Side-chain replacements in an antibody Fv against a Streptomyces DUF5988 family protein

This site on a Streptomyces DUF5988 family protein asks a binder to handle several kinds of chemistry at once. A loop rich in glycine and proline exposes backbone and small nonpolar rings, with acidic side chains among them and aliphatic, aromatic and basic residues nearby. Every structure and outcome here comes from computation, and none from measurement.

Target sequence: MGTPHRLTQSLLIALEGGPPEVPDTVRVQTAARPEKVAVAYYGRHEHYEFTGCHVPVQDGTAPLYRWTYSTKIAE

Starting Fv: VH: EVQLVESGGGLMRPGGSLKLSCAASGFTFGLYRMSWVRQTPEKRLEWVAYINPYETAAYYADTEKGRFTISRDNAKNTLYLQLSSLKIEDTAMYYCVRGPSDDGPGLYWGQGTSVTVSS VL: DIKMTQSPSSMYASLGERVTFTCKASQDVYNFVSWFQQRPGKSPKTLIYRASNLADGVPSRFSGSGSGQDYSLTISSLEYEDMGVYFCLQSLDHSQTFGGGTKLELK

Co-folded model of the target and the binder:
């Protein structure tokens, strides 16, 4: 009897350029480093793109993502 | 204990330059966005600039963009604001402000350093 | 720039009264509004973030509400230590603008 498993992993990413209240680092659920991410924050998605760079964070480095645009989350 | 101690303020003539410093302690400085906010003699608060934890991006109020430079030295736990081409309307108390964190978006404010520009 | 308008510039209230501060944005700011208290001679202190969330260590008599362009801060029962100036801030964009503040004075 096996336990179901999700093949989802979390990735710590660094963010820049979005609304000031969005944290500078967030964890996203992904199996691999995406080229684009959408970060849900208080009724909106903030969209970011990978810069190709990594920056120092608390216990290593994280890929840096730069803000591109916002969309409203459908109700 | 989180501490933010601003310094470098003083009395200046218009056209002068001044560099403000903010010494940070009691937290891991390089993980936090840092800002400068000023309060005018009329008690209005104005966001001046902020810089991300990674030293890759800085943002300025539209009216201050060409005259002020925010920077940080994460090895020295210090935030800076270079003020240039000072004007009388730059007279204010300048606050160092630690930005929000994963534990909560509350801002932490220092005690301020006073800049007075008069002829 | 997004303008944040606070009025009146001052108000008077008695201990125990319910006090409401208002702030109007020049456009929808999607609840990216914070409220700050500045007691006489002190640095500002965060009370409310994201329109309605109480910051750590802030008494439960403070609350925030609003959406779109219209936001408010309420003190349910005024205490002496609540005297000071109250500011709103929009943080939707990088320019981040404060309201002009409302001074609360004891009657």
């Amino acid at each position: 009897m096996g336990t179901p498993h999700r093949l989802t992993q979390s990735l710590l990413i660094a963010l820049e350029g979005g609304p000031p209240e969005v944290p500078d680092t967030v964890r996203v659920q992904t199996a691999a480093r995406p080229e684009k991410v959408a970060v849900a924050y208080y009724g909106r998605h903030e969209h970011y793109e990978f810069t190709g760079c990594h920056v120092p964070v608390q216990d290593g480095t994280a890929p840096l993502y730069r803000w591109t645009y916002s969309t409203k989350i459908a109700e | 204990e989180v501490q933010l101690v601003e310094s470098g303020g003083g009395l200046m003539r218009p056209g002068g330059s001044l560099k403000l410093s903010c010494a940070a302690s009691g937290f891991t400085f390089g993980l936090y966005r840092m800002s400068w906010v000023r309060q005018t003699p009329e008690k209005r608060l104005e966001w001046v600039a902020y810089i991300n934890p990674y030293e890759t991006a800085a943002y300025y109020a539209d009216t201050e963009k060409g005259r002020f430079t925010i920077s940080r030295d994460n090895a020295k736990n210090t935030l800076y604001l270079q003020l240039s081409s000072l004007k009388i309307e730059d007279t204010a108390m300048y606050y160092c402000v630690r930005g929000p964190s994963d534990d909560g978006p509350g801002l932490y404010w220092g005690q301020g350093t006073s800049v007075t520009v008069s002829s | 720039d997004i303008k944040m308008t606070q009025s009146p510039s001052s108000m008077y209230a008695s201990l125990g009264e319910r006090v409401t501060f208002t702030c109007k944005a020049s456009q929808d700011v999607y609840n990216f509004v914070s409220w700050f208290q500045q007691r006489p001679g002190k640095s500002p202190k965060t009370l409310i973030y994201r329109a309605s969330n109480l910051a750590d260590g802030v008494p439960s008599r403070f609350s925030g509400s609003g959406s779109g362009q219209d936001y408010s801060l309420t003190i349910s029962s005024l205490e002496y230590e609540d005297m000071g100036v109250y500011f709103c801030l929009q943080s939707l964009d990088h320019s981040q603008t404060f309201g002009g503040g409302t001074k609360l004075e004891l009657k």

HC and LC denote the binder's heavy and light chains, each numbered sequentially. At the start, HC Arg33 and CDR-H2 face the target stretch from Glu16 to Asp24, while the LC reaches target Tyr41, Tyr42 and Arg44. Each mutant is made from, and compared with, the best design so far, called the reference.

The first mutant, HC R33V/LC R50I, has much lower predicted affinity. In the reference, HC Arg33 of CDR-H1 hydrogen-bonds to the backbone of target Pro20 and Val22 and forms a salt bridge with Asp24. LC Arg50 of CDR-L2 lies against target Tyr41 and Tyr42, hydrogen-bonding to the former. Neither new side chain can make such polar contacts, and the mutant cannot be placed reliably on the target. The two replacements' effects are not separable here.

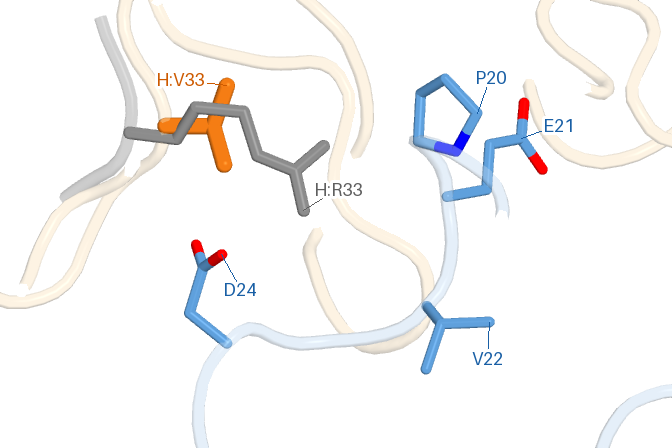
HC R33V laid onto the reference pose, with the old side chain gray, the new one orange, and target Pro20, Glu21, Val22 and Asp24 blue. The close-ups each come from a single predicted structure, whose polar contacts are dashed; the description keeps to bonds found in a majority of the models.

HC Y54F/D103L comes out ahead in the prediction and becomes the reference. In CDR-H2, Phe54 gives up tyrosine's hydrogen bond to the target Asp24 backbone, keeps contact with Ala14, Asp24, Val55 and Leu64, and adds Thr25. LC His94 loses its bond to the target Gly17 backbone. HC position 103, in CDR-H3, has no consistent target contact before or after. A phenyl ring may suit the largely nonpolar patch, but either replacement could be responsible.

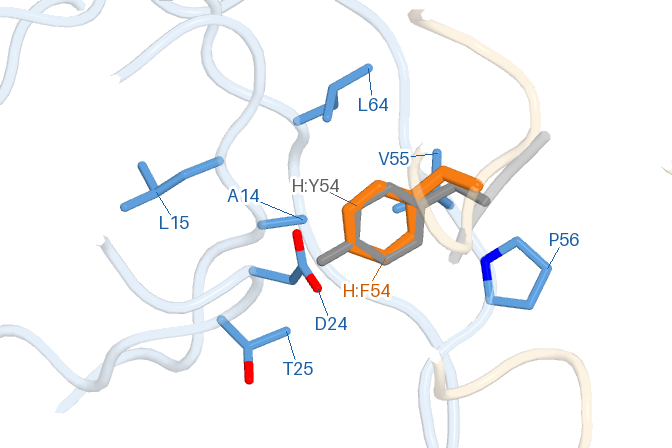
HC Y54F among target Ala14, Asp24, Thr25, Val55 and Leu64.

HC N52D brings a large predicted loss. Asn52 in CDR-H2 only grazes target Glu16 and Asp24, and the mutant has no dependable binding geometry. Since aspartate is almost the same size, the likely cause is a negative charge placed near two target carboxylates.

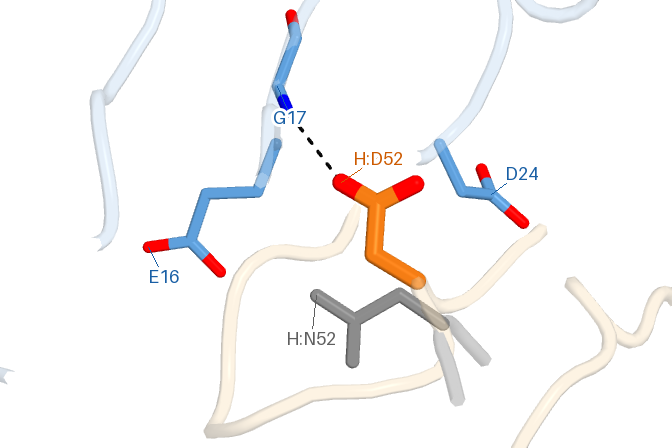
HC N52D near target Glu16, Gly17 and Asp24.

HC F54M underperforms by a wide margin in silico. Phe54 rests against the patch that includes target Ala14, Val55 and Leu64, whereas methionine leaves the complex too uncertain to assign contacts. Hydrophobicity alone seems insufficient, and a flat, rigid ring may cover this surface better than a flexible chain.

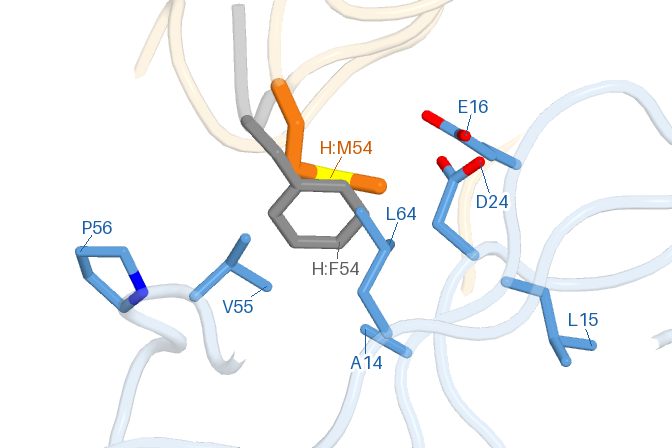
HC F54M beside target Ala14, Asp24, Val55 and Leu64.

HC R33Y is predicted to weaken binding greatly. No reliable arrangement replaces the one in which arginine joins the target's Pro20 and Val22 backbone to Asp24. Tyrosine can donate a hydrogen bond, but its bulky, neutral ring cannot form the salt bridge, which plausibly matters beside this acidic loop.

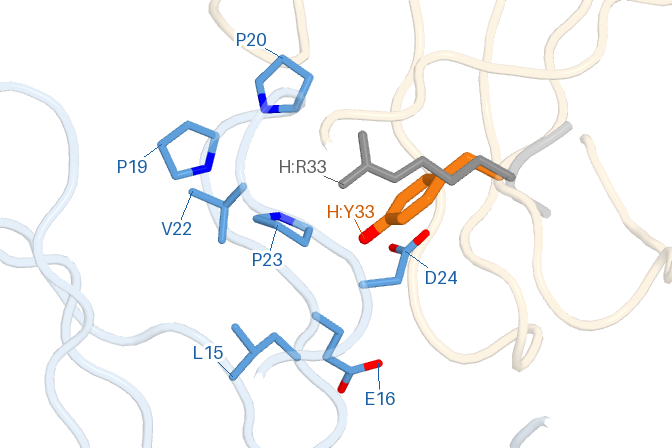
HC R33Y overlaid on the reference pose, with target Pro20, Val22 and Asp24.

With HC R33P, predicted affinity is again far lower, and the binding mode is unresolved. Proline has neither a charge for target Asp24 nor a donor for the backbone carbonyls that arginine reaches. It may also distort the binder's own backbone.

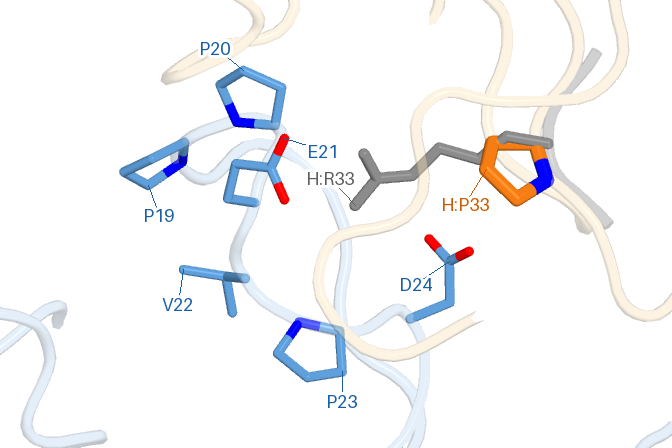
HC R33P superimposed on the reference pose beside target Pro19 through Asp24.

HC R33K gives a large predicted gain and is carried forward. Lysine preserves the hydrogen bonds to the target Pro20 and Val22 backbone and the salt bridge with Asp24. In addition, HC Tyr50 now bonds to the target Gly18 backbone, and HC Pro100 meets target Pro20 and Glu21. A cationic donor appears to be the requirement, and lysine's smaller tip may let neighboring residues settle closer to the loop.

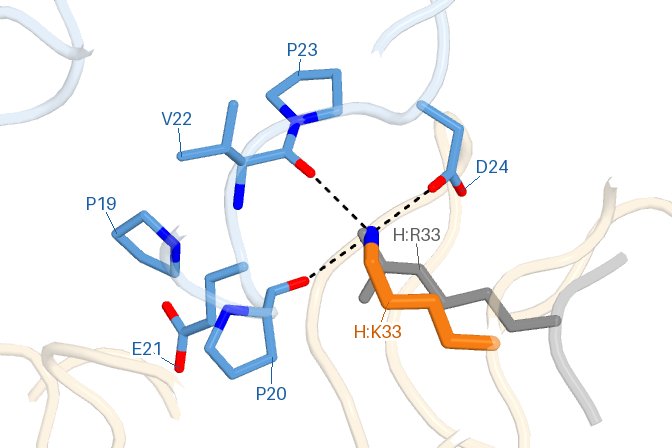
HC R33K and the target loop from Pro19 to Asp24.

LC L92H comes out behind in the prediction. In CDR-L3, leucine's nonpolar contact with target Arg44 becomes a hydrogen bond, and LC His94 regains its bond to the target Gly17 backbone. However, HC Asp102 loses its hydrogen bonds to target Asp24 and Thr25. The new polar contacts apparently fail to repay what is lost across the interface.

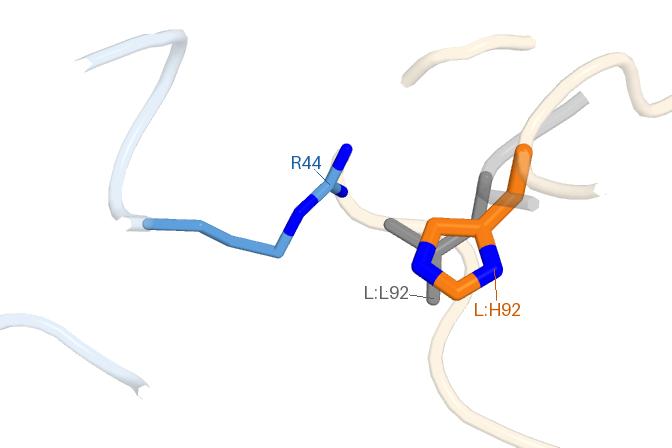
LC L92H next to target Arg44.

LC R50L is predicted to strengthen binding and joins the reference. By this stage Arg50 only leans against target Tyr42, while leucine touches both Tyr42 and Glu21. LC Asp93 gains a salt bridge with target Arg44, LC Phe32 reaches target Pro19, and HC Asp102 fits against target Asp24, although LC Gln96 leaves target Pro20. A compact nonpolar side chain may seat the LC better than an arginine that makes no polar contact with the target.

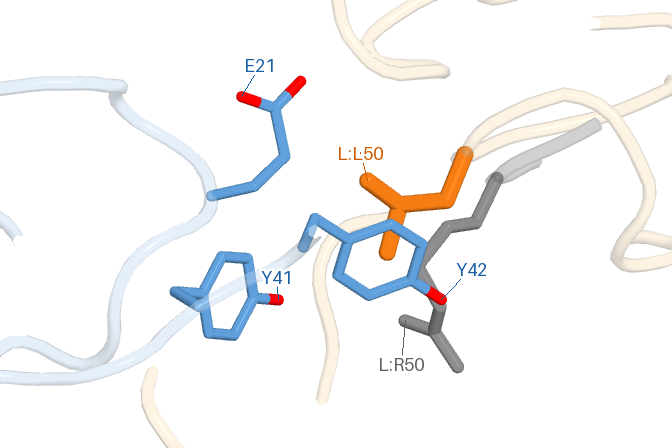
LC R50L with target Glu21, Tyr41 and Tyr42.

HC D102I falls far behind in the prediction. Asp102 in CDR-H3 hydrogen-bonds to the backbone of target Asp24 and Thr25 and to the Thr25 side chain, while isoleucine makes no lasting contact. HC Tyr50, Tyr59 and Pro105 also lose interactions, despite small additions elsewhere. Aspartate's hydrogen bonds seem to outweigh the cost of sitting near the like-charged target Asp24.

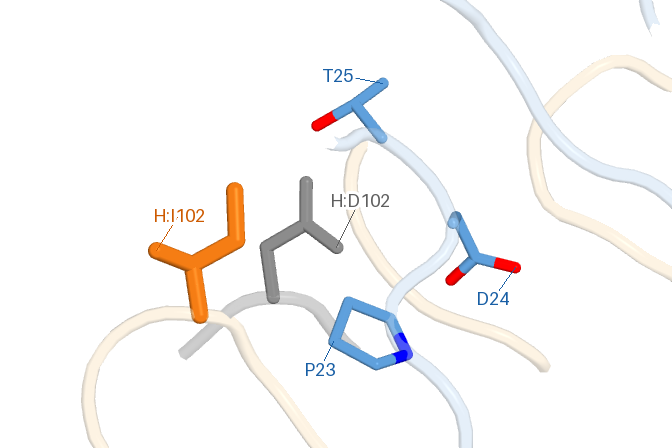
HC D102I opposite target Pro23, Asp24 and Thr25.

For HC T56H, the predicted loss is large. Both side chains at this CDR-H2 position hydrogen-bond to target Glu16 and touch Leu64, so the local contacts do not explain it. Farther away, LC Asp93 loses its salt bridge and LC His94 loses contacts with target Gly17 and Gly18, perhaps because the larger ring shifts the whole Fv.

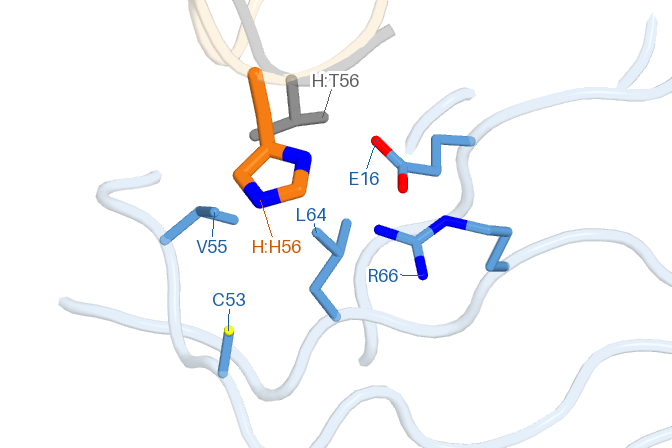
HC T56H near target Glu16, Val55, Leu64 and Arg66.

HC D102S lowers predicted affinity. Serine retains the hydrogen bond to the target Asp24 backbone but neither bond to Thr25, and HC Pro105 separates from target Glu21. Keeping part of the polar network may be why serine costs less than isoleucine.

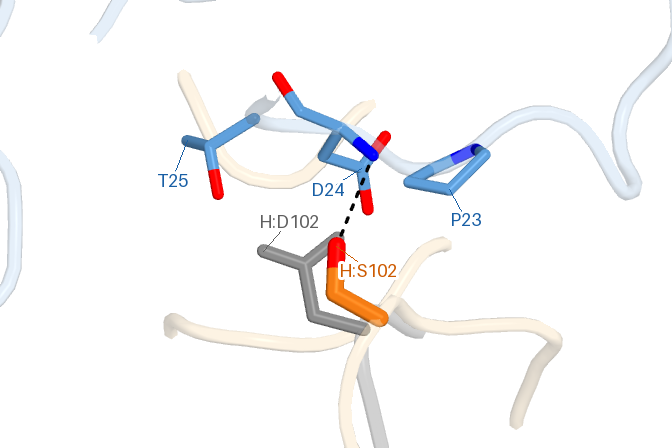
HC D102S alongside target Pro23, Asp24 and Thr25.

The double mutant HC A57L/LC F32Y underperforms in silico. HC position 57 in CDR-H2 still touches target Glu16, and LC position 32 in CDR-L1 still meets target Pro19, Glu21, Tyr41 and Tyr42. HC Phe54 gains contact with target Leu64, but HC Tyr50 and LC His94 both lose hydrogen bonds to the target Gly18 backbone. A looser hold on that loop may explain the result, though this mutant alone cannot assign it to either replacement.

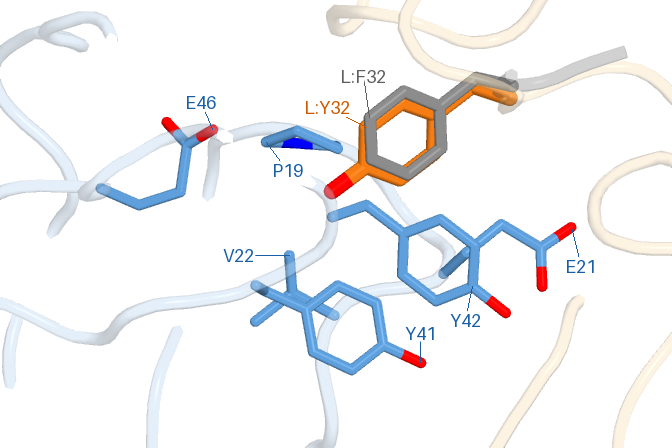
LC F32Y in the double mutant, with target Pro19, Glu21, Tyr41 and Tyr42.

LC N31E leaves predicted affinity essentially unchanged, and the reference keeps asparagine. Either side chain rests against target Tyr42, suggesting that this CDR-L1 contact tolerates extra length and a negative charge.

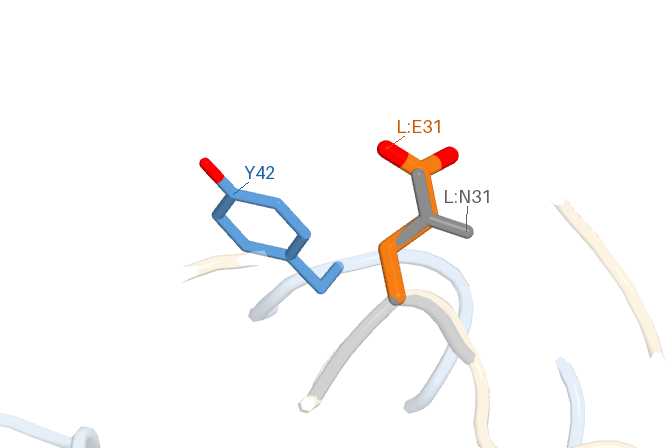
LC N31E beside target Tyr42.

HC D102R is predicted to weaken binding sharply. Arginine merely brushes target Pro23, in place of aspartate's bonds to Asp24 and Thr25. LC Gln96 regains target Pro20, while HC Pro105 loses target Glu21. A positive charge near target Asp24 looks attractive on paper, but the position seems to need a short hydrogen-bond acceptor.

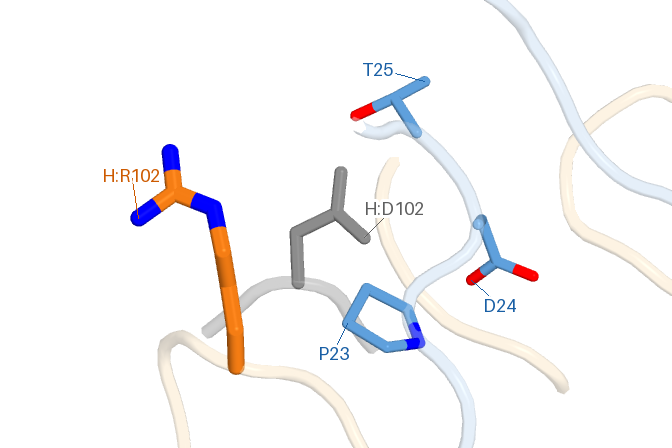
HC D102R with target Pro23, Asp24 and Thr25.

On its own, LC F32Y comes out about level in the prediction and is not adopted. The ring keeps its contacts with target Pro19, Glu21, Tyr41 and Tyr42, and the hydroxyl adds no bond to the target. This points to HC A57L, alone or in combination, as the source of the earlier double mutant's loss.

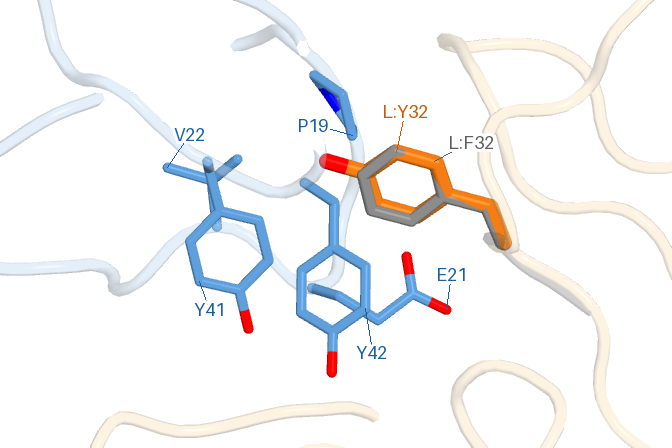
LC F32Y alone, among target Pro19, Glu21, Tyr41 and Tyr42.

Predicted affinity is much lower for HC P53D. Pro53 in CDR-H2 sits against target Asp24. Aspartate keeps that contact and adds a backbone hydrogen bond, but brings two negative charges together. Some contacts form elsewhere, while HC Tyr50, Tyr59 and Pro100 lose interactions with target Gly18, Gly17 and Pro20, respectively. Repulsion and the loss of proline's rigidity may both contribute.

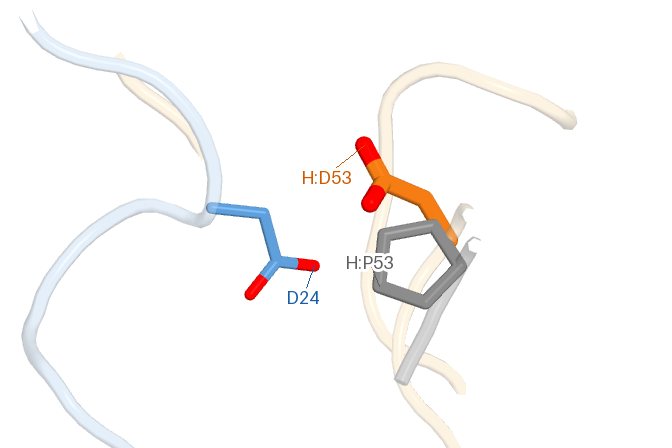
HC P53D facing target Asp24.

The best design overall carries HC R33K/Y54F/D103L and LC R50L. It is far ahead of the starting Fv in the prediction, and its interface is modelled with confidence.

Final Fv: VH: EVQLVESGGGLMRPGGSLKLSCAASGFTFGLYKMSWVRQTPEKRLEWVAYINPFETAAYYADTEKGRFTISRDNAKNTLYLQLSSLKIEDTAMYYCVRGPSDLGPGLYWGQGTSVTVSS VL: DIKMTQSPSSMYASLGERVTFTCKASQDVYNFVSWFQQRPGKSPKTLIYLASNLADGVPSRFSGSGSGQDYSLTISSLEYEDMGVYFCLQSLDHSQTFGGGTKLELK

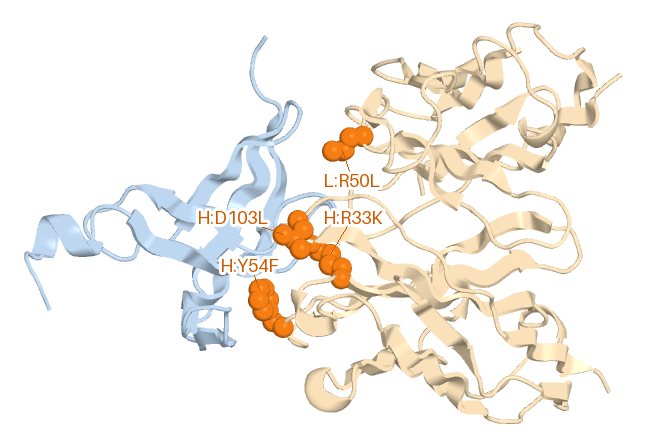
The whole final complex, with the target pale blue, the binder pale orange, and side chains that differ from the start as orange spheres.

Against this target, the predictions favor a binder that hydrogen-bonds to the exposed backbone from Gly18 to Thr25. HC position 33 needs a cation, preferably lysine, to link that backbone with target Asp24. HC position 102 needs a short acceptor, with aspartate the best of those tried. HC Tyr50 and LC His94 hold the target Gly18 end, and LC Asp93 pairs with target Arg44.

Around these polar contacts, the predictions favor an aromatic ring at HC 54, leucine over arginine at LC 50, and either phenylalanine or tyrosine at LC 32. They argue against neutral replacements at HC 33, isoleucine or arginine at HC 102, histidine at LC 92, and added bulk at HC 56 and probably HC 57. They also disfavor carboxylates at HC 52 and 53, where the binder faces the target's own acidic side chains.